The starting design is a 94-residue minibinder that lays two helices against its target, an SRPBCC family protein from a Geodermatophilaceae bacterium. All structures and binding changes described here are computational predictions, not observations.

Target sequence: MRRLFGAAAVLGAGRLLLPSLVRLSSRSGVWDEEVALALPGDELVAGAGHVIDRAVTIPAPAATVWPWLVQLGKQRAGWYFPRWVELAIPRGRRGFRTVDPSLLDLVPGQRVPDWGPGDPQFEVAQIEPEQALVYLSLRQKSRNWTWPDPSDSLPEDVLAFSWALVLRPVDEAHCRLHLRLRMRTARERSPAMFFGGLFDWVTVALLFAGLRERVAR

Starting design: MDEEERKEDKETAKKQAKIFAKMVALIAKLNEKNKLNDEDIEDAIELLKAMKRVLEAFIAFFGDDDDDDTEDEKKILKAIKKALKKLEKREKKR

Here is the predicted structure of the unmutated complex.
Amino acid sequence: MRRLFGAAAVLGAGRLLLPSLVRLSSRSGVWDEEVALALPGDELVAGAGHVIDRAVTIPAPAATVWPWLVQLGKQRAGWYFPRWVELAIPRGRRGFRTVDPSLLDLVPGQRVPDWGPGDPQFEVAQIEPEQALVYLSLRQKSRNWTWPDPSDSLPEDVLAFSWALVLRPVDEAHCRLHLRLRMRTARERSPAMFFGGLFDWVTVALLFAGLRERVAR
Amino acid sequence: MDEEERKEDKETAKKQAKIFAKMVALIAKLNEKNKLNDEDIEDAIELLKAMKRVLEAFIAFFGDDDDDDTEDEKKILKAIKKALKKLEKREKKR
């Protein structure tokens, strides 16, 4: 996750308000009670100082949405952009508009690639069919963002985060998709966290729009 | 925040702003050609609002630097505001 922008100077109170400004970039589409929920994977990253919660109501049952979450990813189904964005993307790089059954056999412990410097990896930490998919990612800067060697404690230069993709039923035709990212980094208080959160907001907003298109019939 | 970290943060933010510039240009082009449906327009407005906040924050945080290094970002912000105004007008007519 790369550094971005600081709203601190916009408010004129700068560094004293930085944690509050980071929090503003870290929530979209969620209710306070959703932010307060315990989700699968919340225990994976001890000392996570930055938490991002985003949610949307999808007009499809959880069973319909679930395979799209399982197949999501680099060198898998790709990222789900809405059609208007895809006009600027070569056809071979567009996210799938169908479910590929060969991508649905994801299991705990499996490593899948992510976008970013050093070709980083997610590891599947937990799968509850139609309810939750949880990833862990450890990216050590001194190892070109690859997974660190096993150790009793995380080195300081490791970016550690969990990413939980949770579905809750709303009714027979709708489900709630709730994404939570919990992150530990040496730079928790920097403006980069605020900028990263705003960039994540844009990319997840696009994902939600693209997913909505794909599940609509 | 030390000087090296500030420079790294600025460089990262400028790269992300360039991506936003491409998205704004795409939105403006598609709107001009009437290729956005009602749902696309709602989504584009929300995205433009988010990008506007990013560019405003960038300019406010880095705009006091002596090197006048925010001119591209100011231009992107103007394009965002222009696109947003046009899309909001179109939304009202529906």

The binder's first helix runs from the target's R187 past F199 and V202 to a helical patch around W84. Its second helix returns from W84 along the target's W201, L198, F195 and P191. The contacts are mostly hydrophobic, with salt bridges from binder D9 to target R187 and from binder E39 to target R212.

## Variant 1: F58Q

Is the F58Q variant expected to keep, gain or lose binding to the target?

Result: It is likely to keep it. In the binder's second helix, F58 only grazes target F195, whereas glutamine rests against it. The pose shifts, and binder E5 gains a salt bridge to target R187. Neither contact brings a net benefit, so the starting design stays.

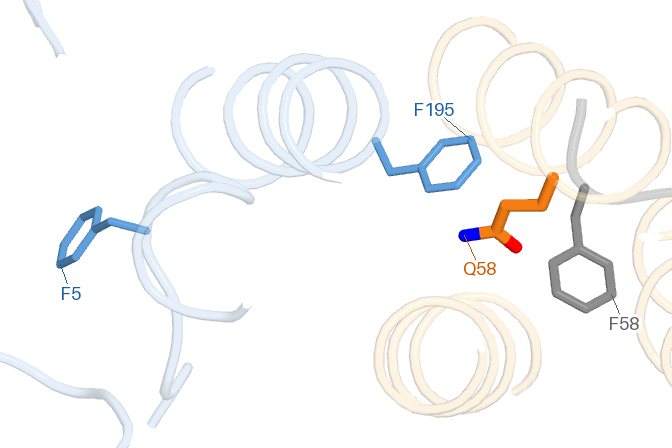
F58Q near target F5 and F195, with the old side chain in gray, the new one in orange and target residues in blue. In every panel, a dashed line is a polar contact in that particular model; a bond that most other predictions lack is treated as absent in the text.

## Variant 2: F20A

What does F20A do to affinity for the target?

Result: It leaves predicted affinity about unchanged. F20, in the first helix, lies against target F199 and V202, and alanine holds neither. As the binder shifts, its M23 trades target V202 for W84 and its L26 leaves target V85. The rearrangement may offset the missing ring. The mutation is not kept.

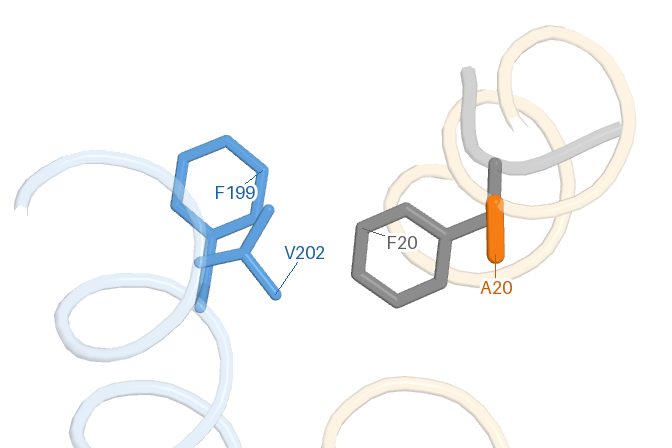
F20A beside target F199 and V202.

## Variant 3: D9P

For the D9P variant, in which direction does binding move, if at all?

Result: Downward: predicted binding deteriorates. D9, in the first helix, forms a salt bridge with target R187, and the proline variant cannot be placed reliably. Proline removes the charge and tends to disrupt helices, and either effect could be responsible.

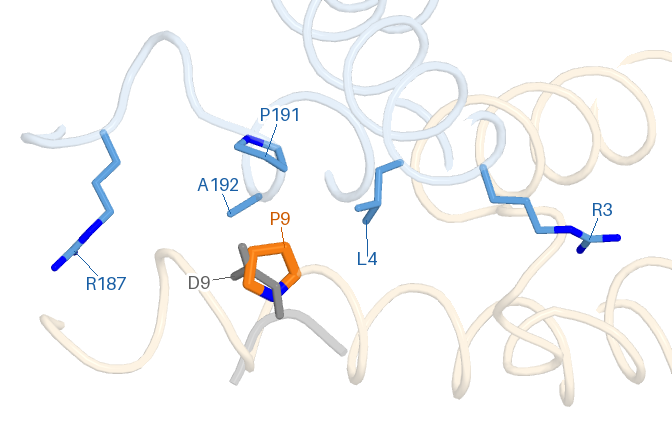
D9P with target R187, P191 and A192 among its neighbors.

## Variant 4: E56W

If the E56W variant were built, would it beat the best design so far at binding the target?

Result: Probably not; they are predicted to be about even. Neither glutamate nor tryptophan at this second-helix position makes lasting contact with the target, although the pose shifts. A large hydrophobic ring seems to offer little without a surface to cover.

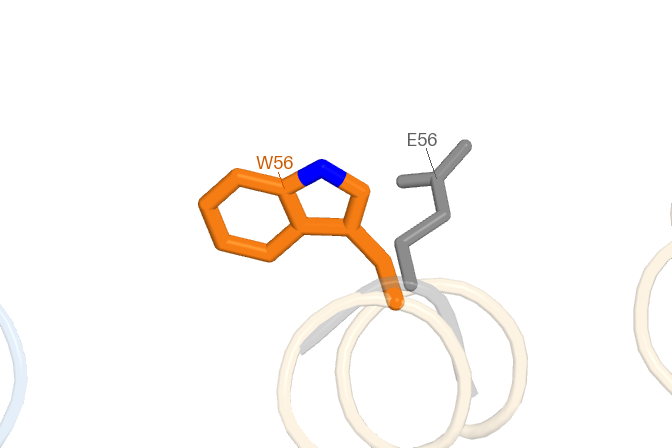
E56W, with no target residue close enough to draw.

## Variant 5: E56D

Should E56D be expected to keep, gain or lose binding?

Result: It is likely to keep it. Aspartate retains the charge on a shorter side chain. The pose moves again, but the residue still has no stable partner on the target. Position 56 appears tolerant because it lies outside the interface, and E56 stays.

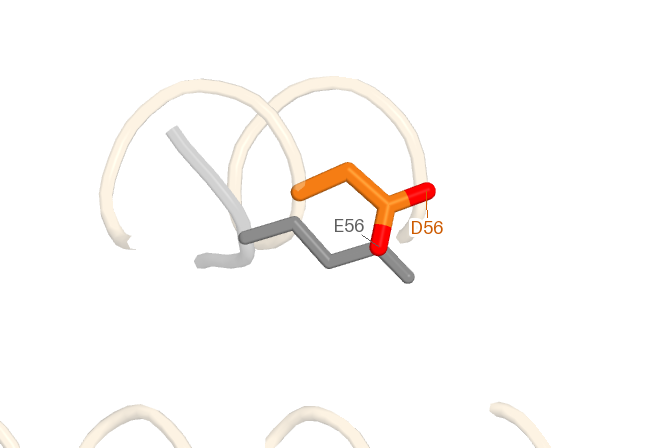
E56D, with no target residue within drawing range.

## Variant 6: I27K

What effect does I27K have on affinity?

Result: It sharply lowers predicted affinity. I27, in the first helix, sits against target W84, and with lysine the model finds no dependable arrangement of the complex. Putting a charge into this hydrophobic contact probably costs both the snug fit and the lysine's favorable contact with water.

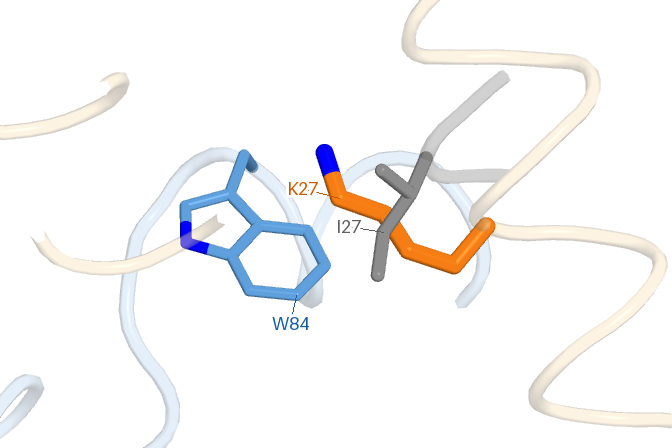
I27K near target W84, with the variant laid onto the earlier design's pose.

## Variant 7: F58V

Which way, if any, does F58V move binding?

Result: There is no clear change in predicted binding. Valine settles against target F195, which phenylalanine only brushes. In the shifted pose, binder Q16 also meets F195 and hydrogen-bonds to its backbone, while binder F20 loses target F199. With glutamine and valine both tolerated, position 58 does not seem to need a ring. Neither replacement is kept.

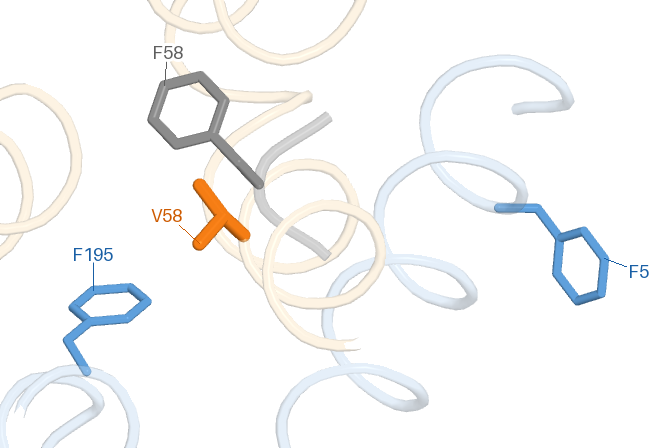
F58V near target F5 and F195.

## Variant 8: D40Y

Would the D40Y variant outdo the best design so far?

Result: Probably not; it is predicted to fall short. D40, early in the second helix, touches target W84, while the tyrosine variant's placement is uncertain. Pairing aromatic rings can be favorable, but here tyrosine may be too bulky, or the lost charge may matter.

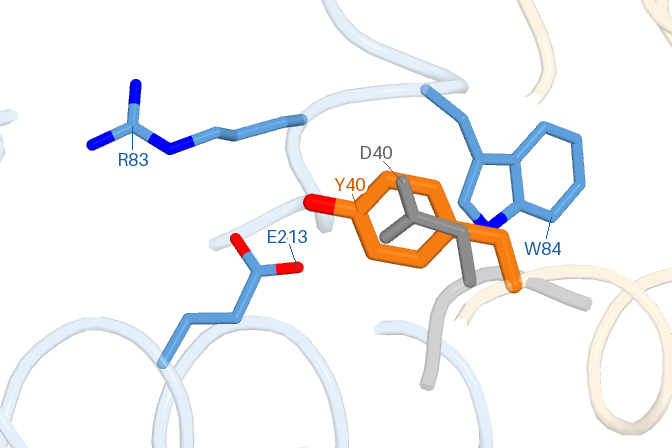
D40Y near target R83, W84 and E213.

## Variant 9: F61H

Is F61H likely to keep, gain or lose binding?

Result: It is likely to lose binding. F61, late in the second helix, leans on target P191, and the histidine variant has no well-defined bound position. Proline rings fit well against aromatic faces, and the smaller, more polar histidine is plausibly a poorer partner.

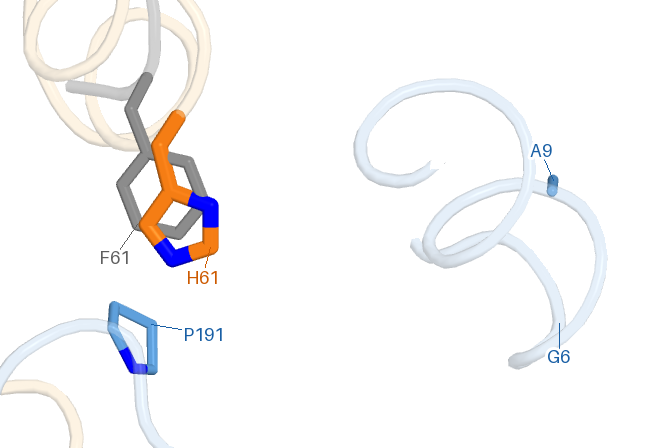
F61H near target G6, A9 and P191.

## Variant 10: D43W

What does D43W do to affinity?

Result: It greatly lowers predicted affinity. D43, in the second helix, lies just within reach of target A209 and R212. With tryptophan, no convincing complex emerges. A light contact need not mean spare room: the ring may crowd the target, and it also removes a negative charge near an arginine.

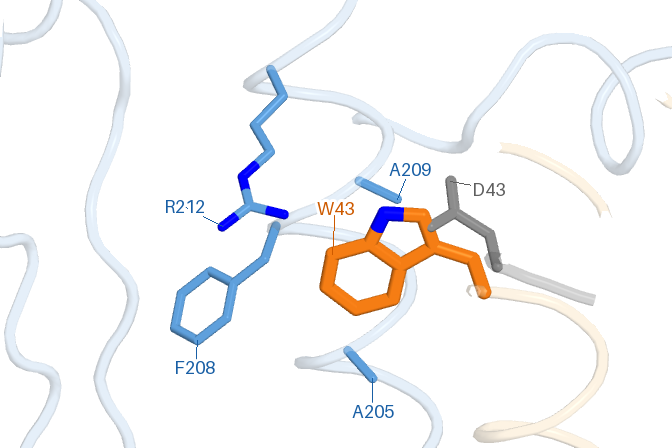
D43W near target A205, F208, A209 and R212.

## Variant 11: E5L

In which direction, if either, does binding change with E5L?

Result: Downward: it is predicted to weaken. E5, near the start of the first helix, rests against target R187, and leucine leaves the binder's position in doubt. Leucine offers hydrophobic surface but no charge, which suggests that this arginine prefers an acidic neighbor. The starting design remains the best design so far.

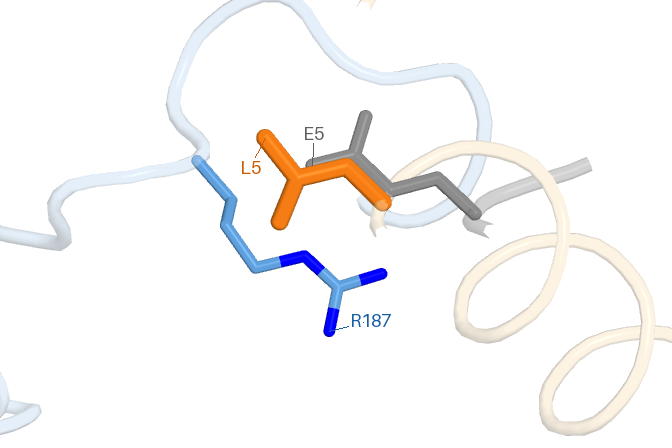
E5L beside target R187.

## Variant 12: M51W

If built, would the M51W variant bind better than the best design so far?

Result: Most likely, yes, and by a large predicted margin. At this second-helix position, methionine and tryptophan both only skim target V202, so the direct contact does not explain the gain.

The pose shifts, however. Binder D9 now meets target P191, binder A44 meets target W84, and binder R53 meets target L21. Meanwhile, binder M23 leaves target V202, and binder L26 leaves target W84 and V85. The larger ring may seat the helices more favorably. M51W is carried forward in the new best design so far.

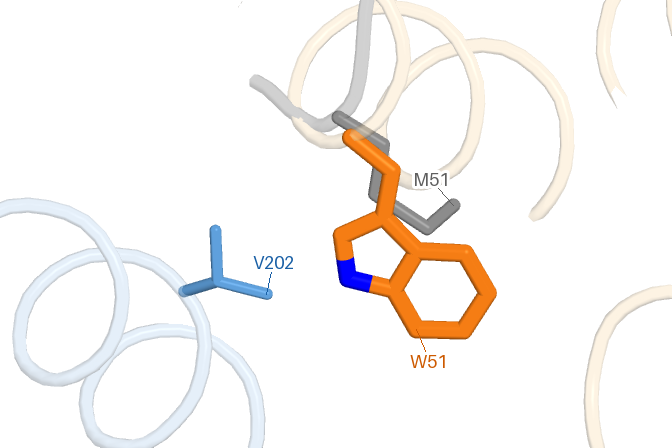
M51W beside target V202.

## Variant 13: E5Q

Is adding E5Q expected to keep, gain or lose binding?

Result: It is likely to lose a great deal. In the M51W design, binder E5 both touches target R187 and forms a salt bridge with it. Glutamine, similar in shape but neutral, keeps the contact and loses the bridge. Together with E5L, this points to the negative charge as the important feature, and E5 stays.

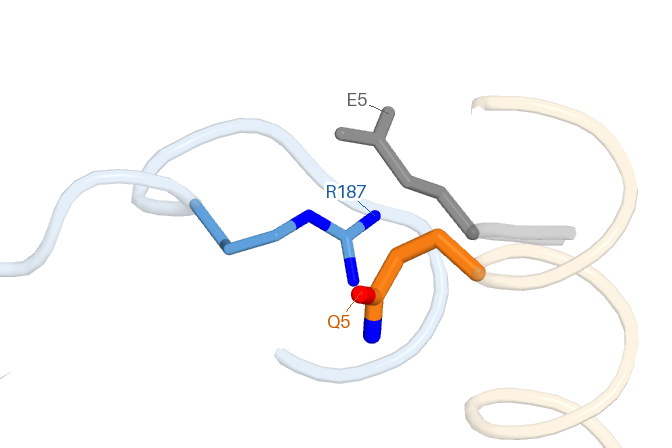
E5Q beside target R187.

## Variant 14: V54I

How does V54I affect affinity?

Result: It raises predicted affinity. V54, in the second helix, contacts target L198, and isoleucine keeps that contact while also reaching target W201. Its extra carbon seems to fill a small hydrophobic gap, outweighing the contact lost between binder F61 and target F195. The best design so far now carries M51W+V54I.

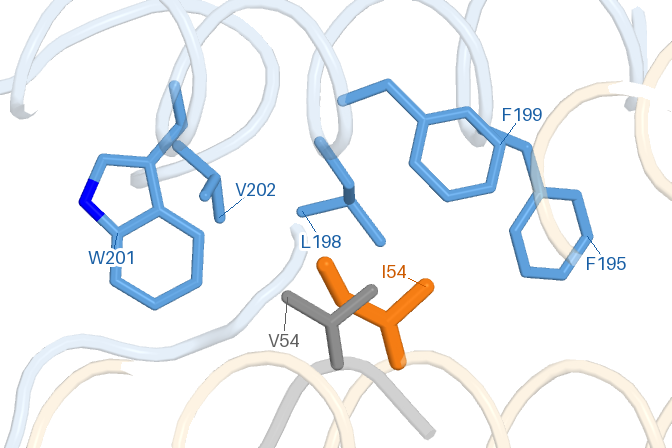
V54I among target F195, L198, F199, W201 and V202.

## Variant 15: A50M

What is the direction of any binding change with A50M?

Result: Downward: predicted binding deteriorates steeply. A50, in the second helix, nestles against target F5 and W201. Methionine keeps W201 and reaches V202, but gives up F5.

Binder E46 also loses its contact and backbone hydrogen bond with target L4, and binder R53 swaps a hydrogen bond to the backbone of target P19 for one to target S20. The longer side chain probably pushes away the target's N-terminal loop, so A50 is retained.

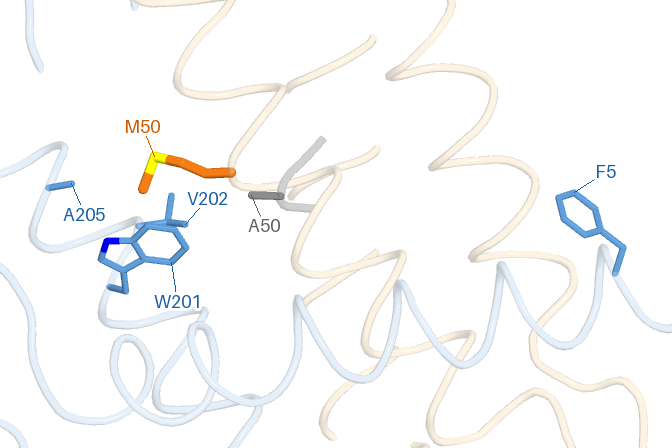
A50M among target F5, W201, V202 and A205.

## Variant 16: D66E

Would the D66E variant bind better than the best design so far?

Result: Probably not; they are expected to be about level. Position 66 lies in a binder loop, where neither acidic residue engages the target in a sustained way. Extra length apparently matters little here, and D66 stays.

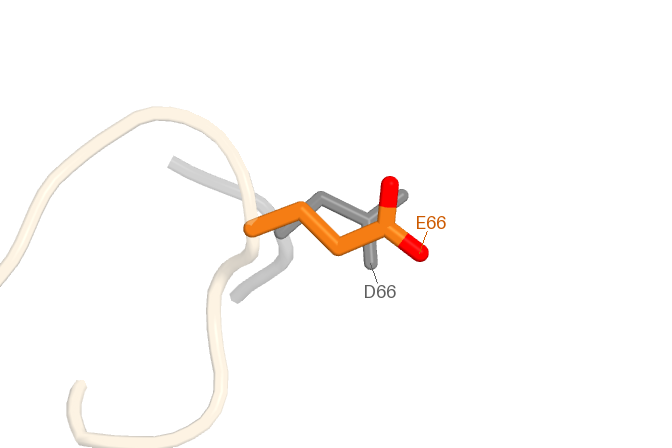
D66E, with no target residue near enough to show.

## Variant 17: L30A

Is the L30A variant expected to keep, gain or lose binding?

Result: It is likely to lose binding. L30, late in the first helix, lies against target L87, which alanine no longer holds. Binder L36 also loses target W84, suggesting that L30 supports the surrounding hydrophobic cluster. The mutation is not kept.

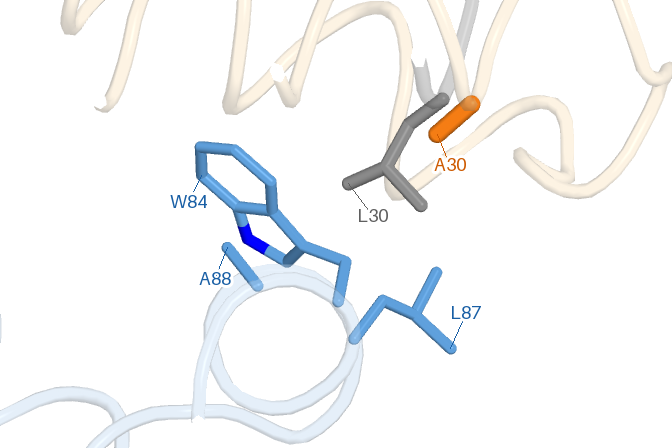
L30A near target W84, L87 and A88.

## What this target wants from a binder

The best design overall is M51W+V54I, predicted to bind far better than the starting design, with a confidently modelled interface.

Final design: MDEEERKEDKETAKKQAKIFAKMVALIAKLNEKNKLNDEDIEDAIELLKAWKRILEAFIAFFGDDDDDDTEDEKKILKAIKKALKKLEKREKKR

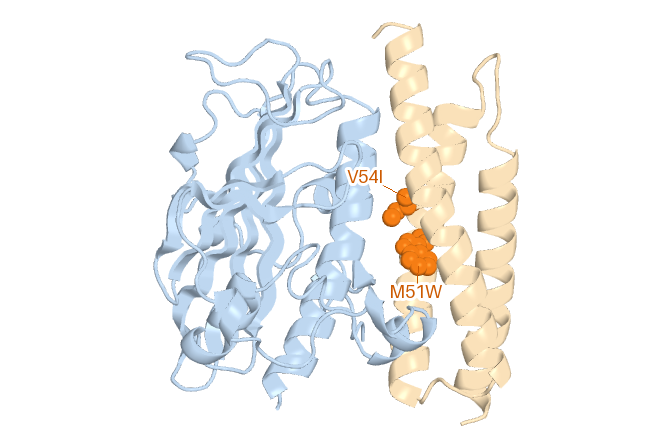
The whole final complex, with the target in pale blue, the binder in pale orange and the side chains that differ from the start as orange spheres.

The predictions favor well-fitted hydrophobic side chains: binder I27 against target W84, binder L30 against target L87, and binder F61 against target P191. In the second helix they favor tryptophan at 51, which rests on target V202 in the final model, and isoleucine at 54, spanning target L198 and W201. They favor a small residue at 50, apparently leaving room for binder E46 to hydrogen-bond to the backbone of target L4 and F5.

They also favor acidic residues at binder positions 5 and 9, facing target R187, although the evidence for charge is cleaner at 5. Aspartate is preferred to the aromatics tried at 40 and 43. In the final model both aspartates touch target W84, and D43 forms a salt bridge with target R3.

Binder positions 20, 56, 58 and 66 tolerate the replacements tried, without predicted gain. The predictions argue against neutralizing E5, putting proline at 9 or charge at 27, shrinking L30, making F61 more polar, and adding bulk at 40, 43 or 50.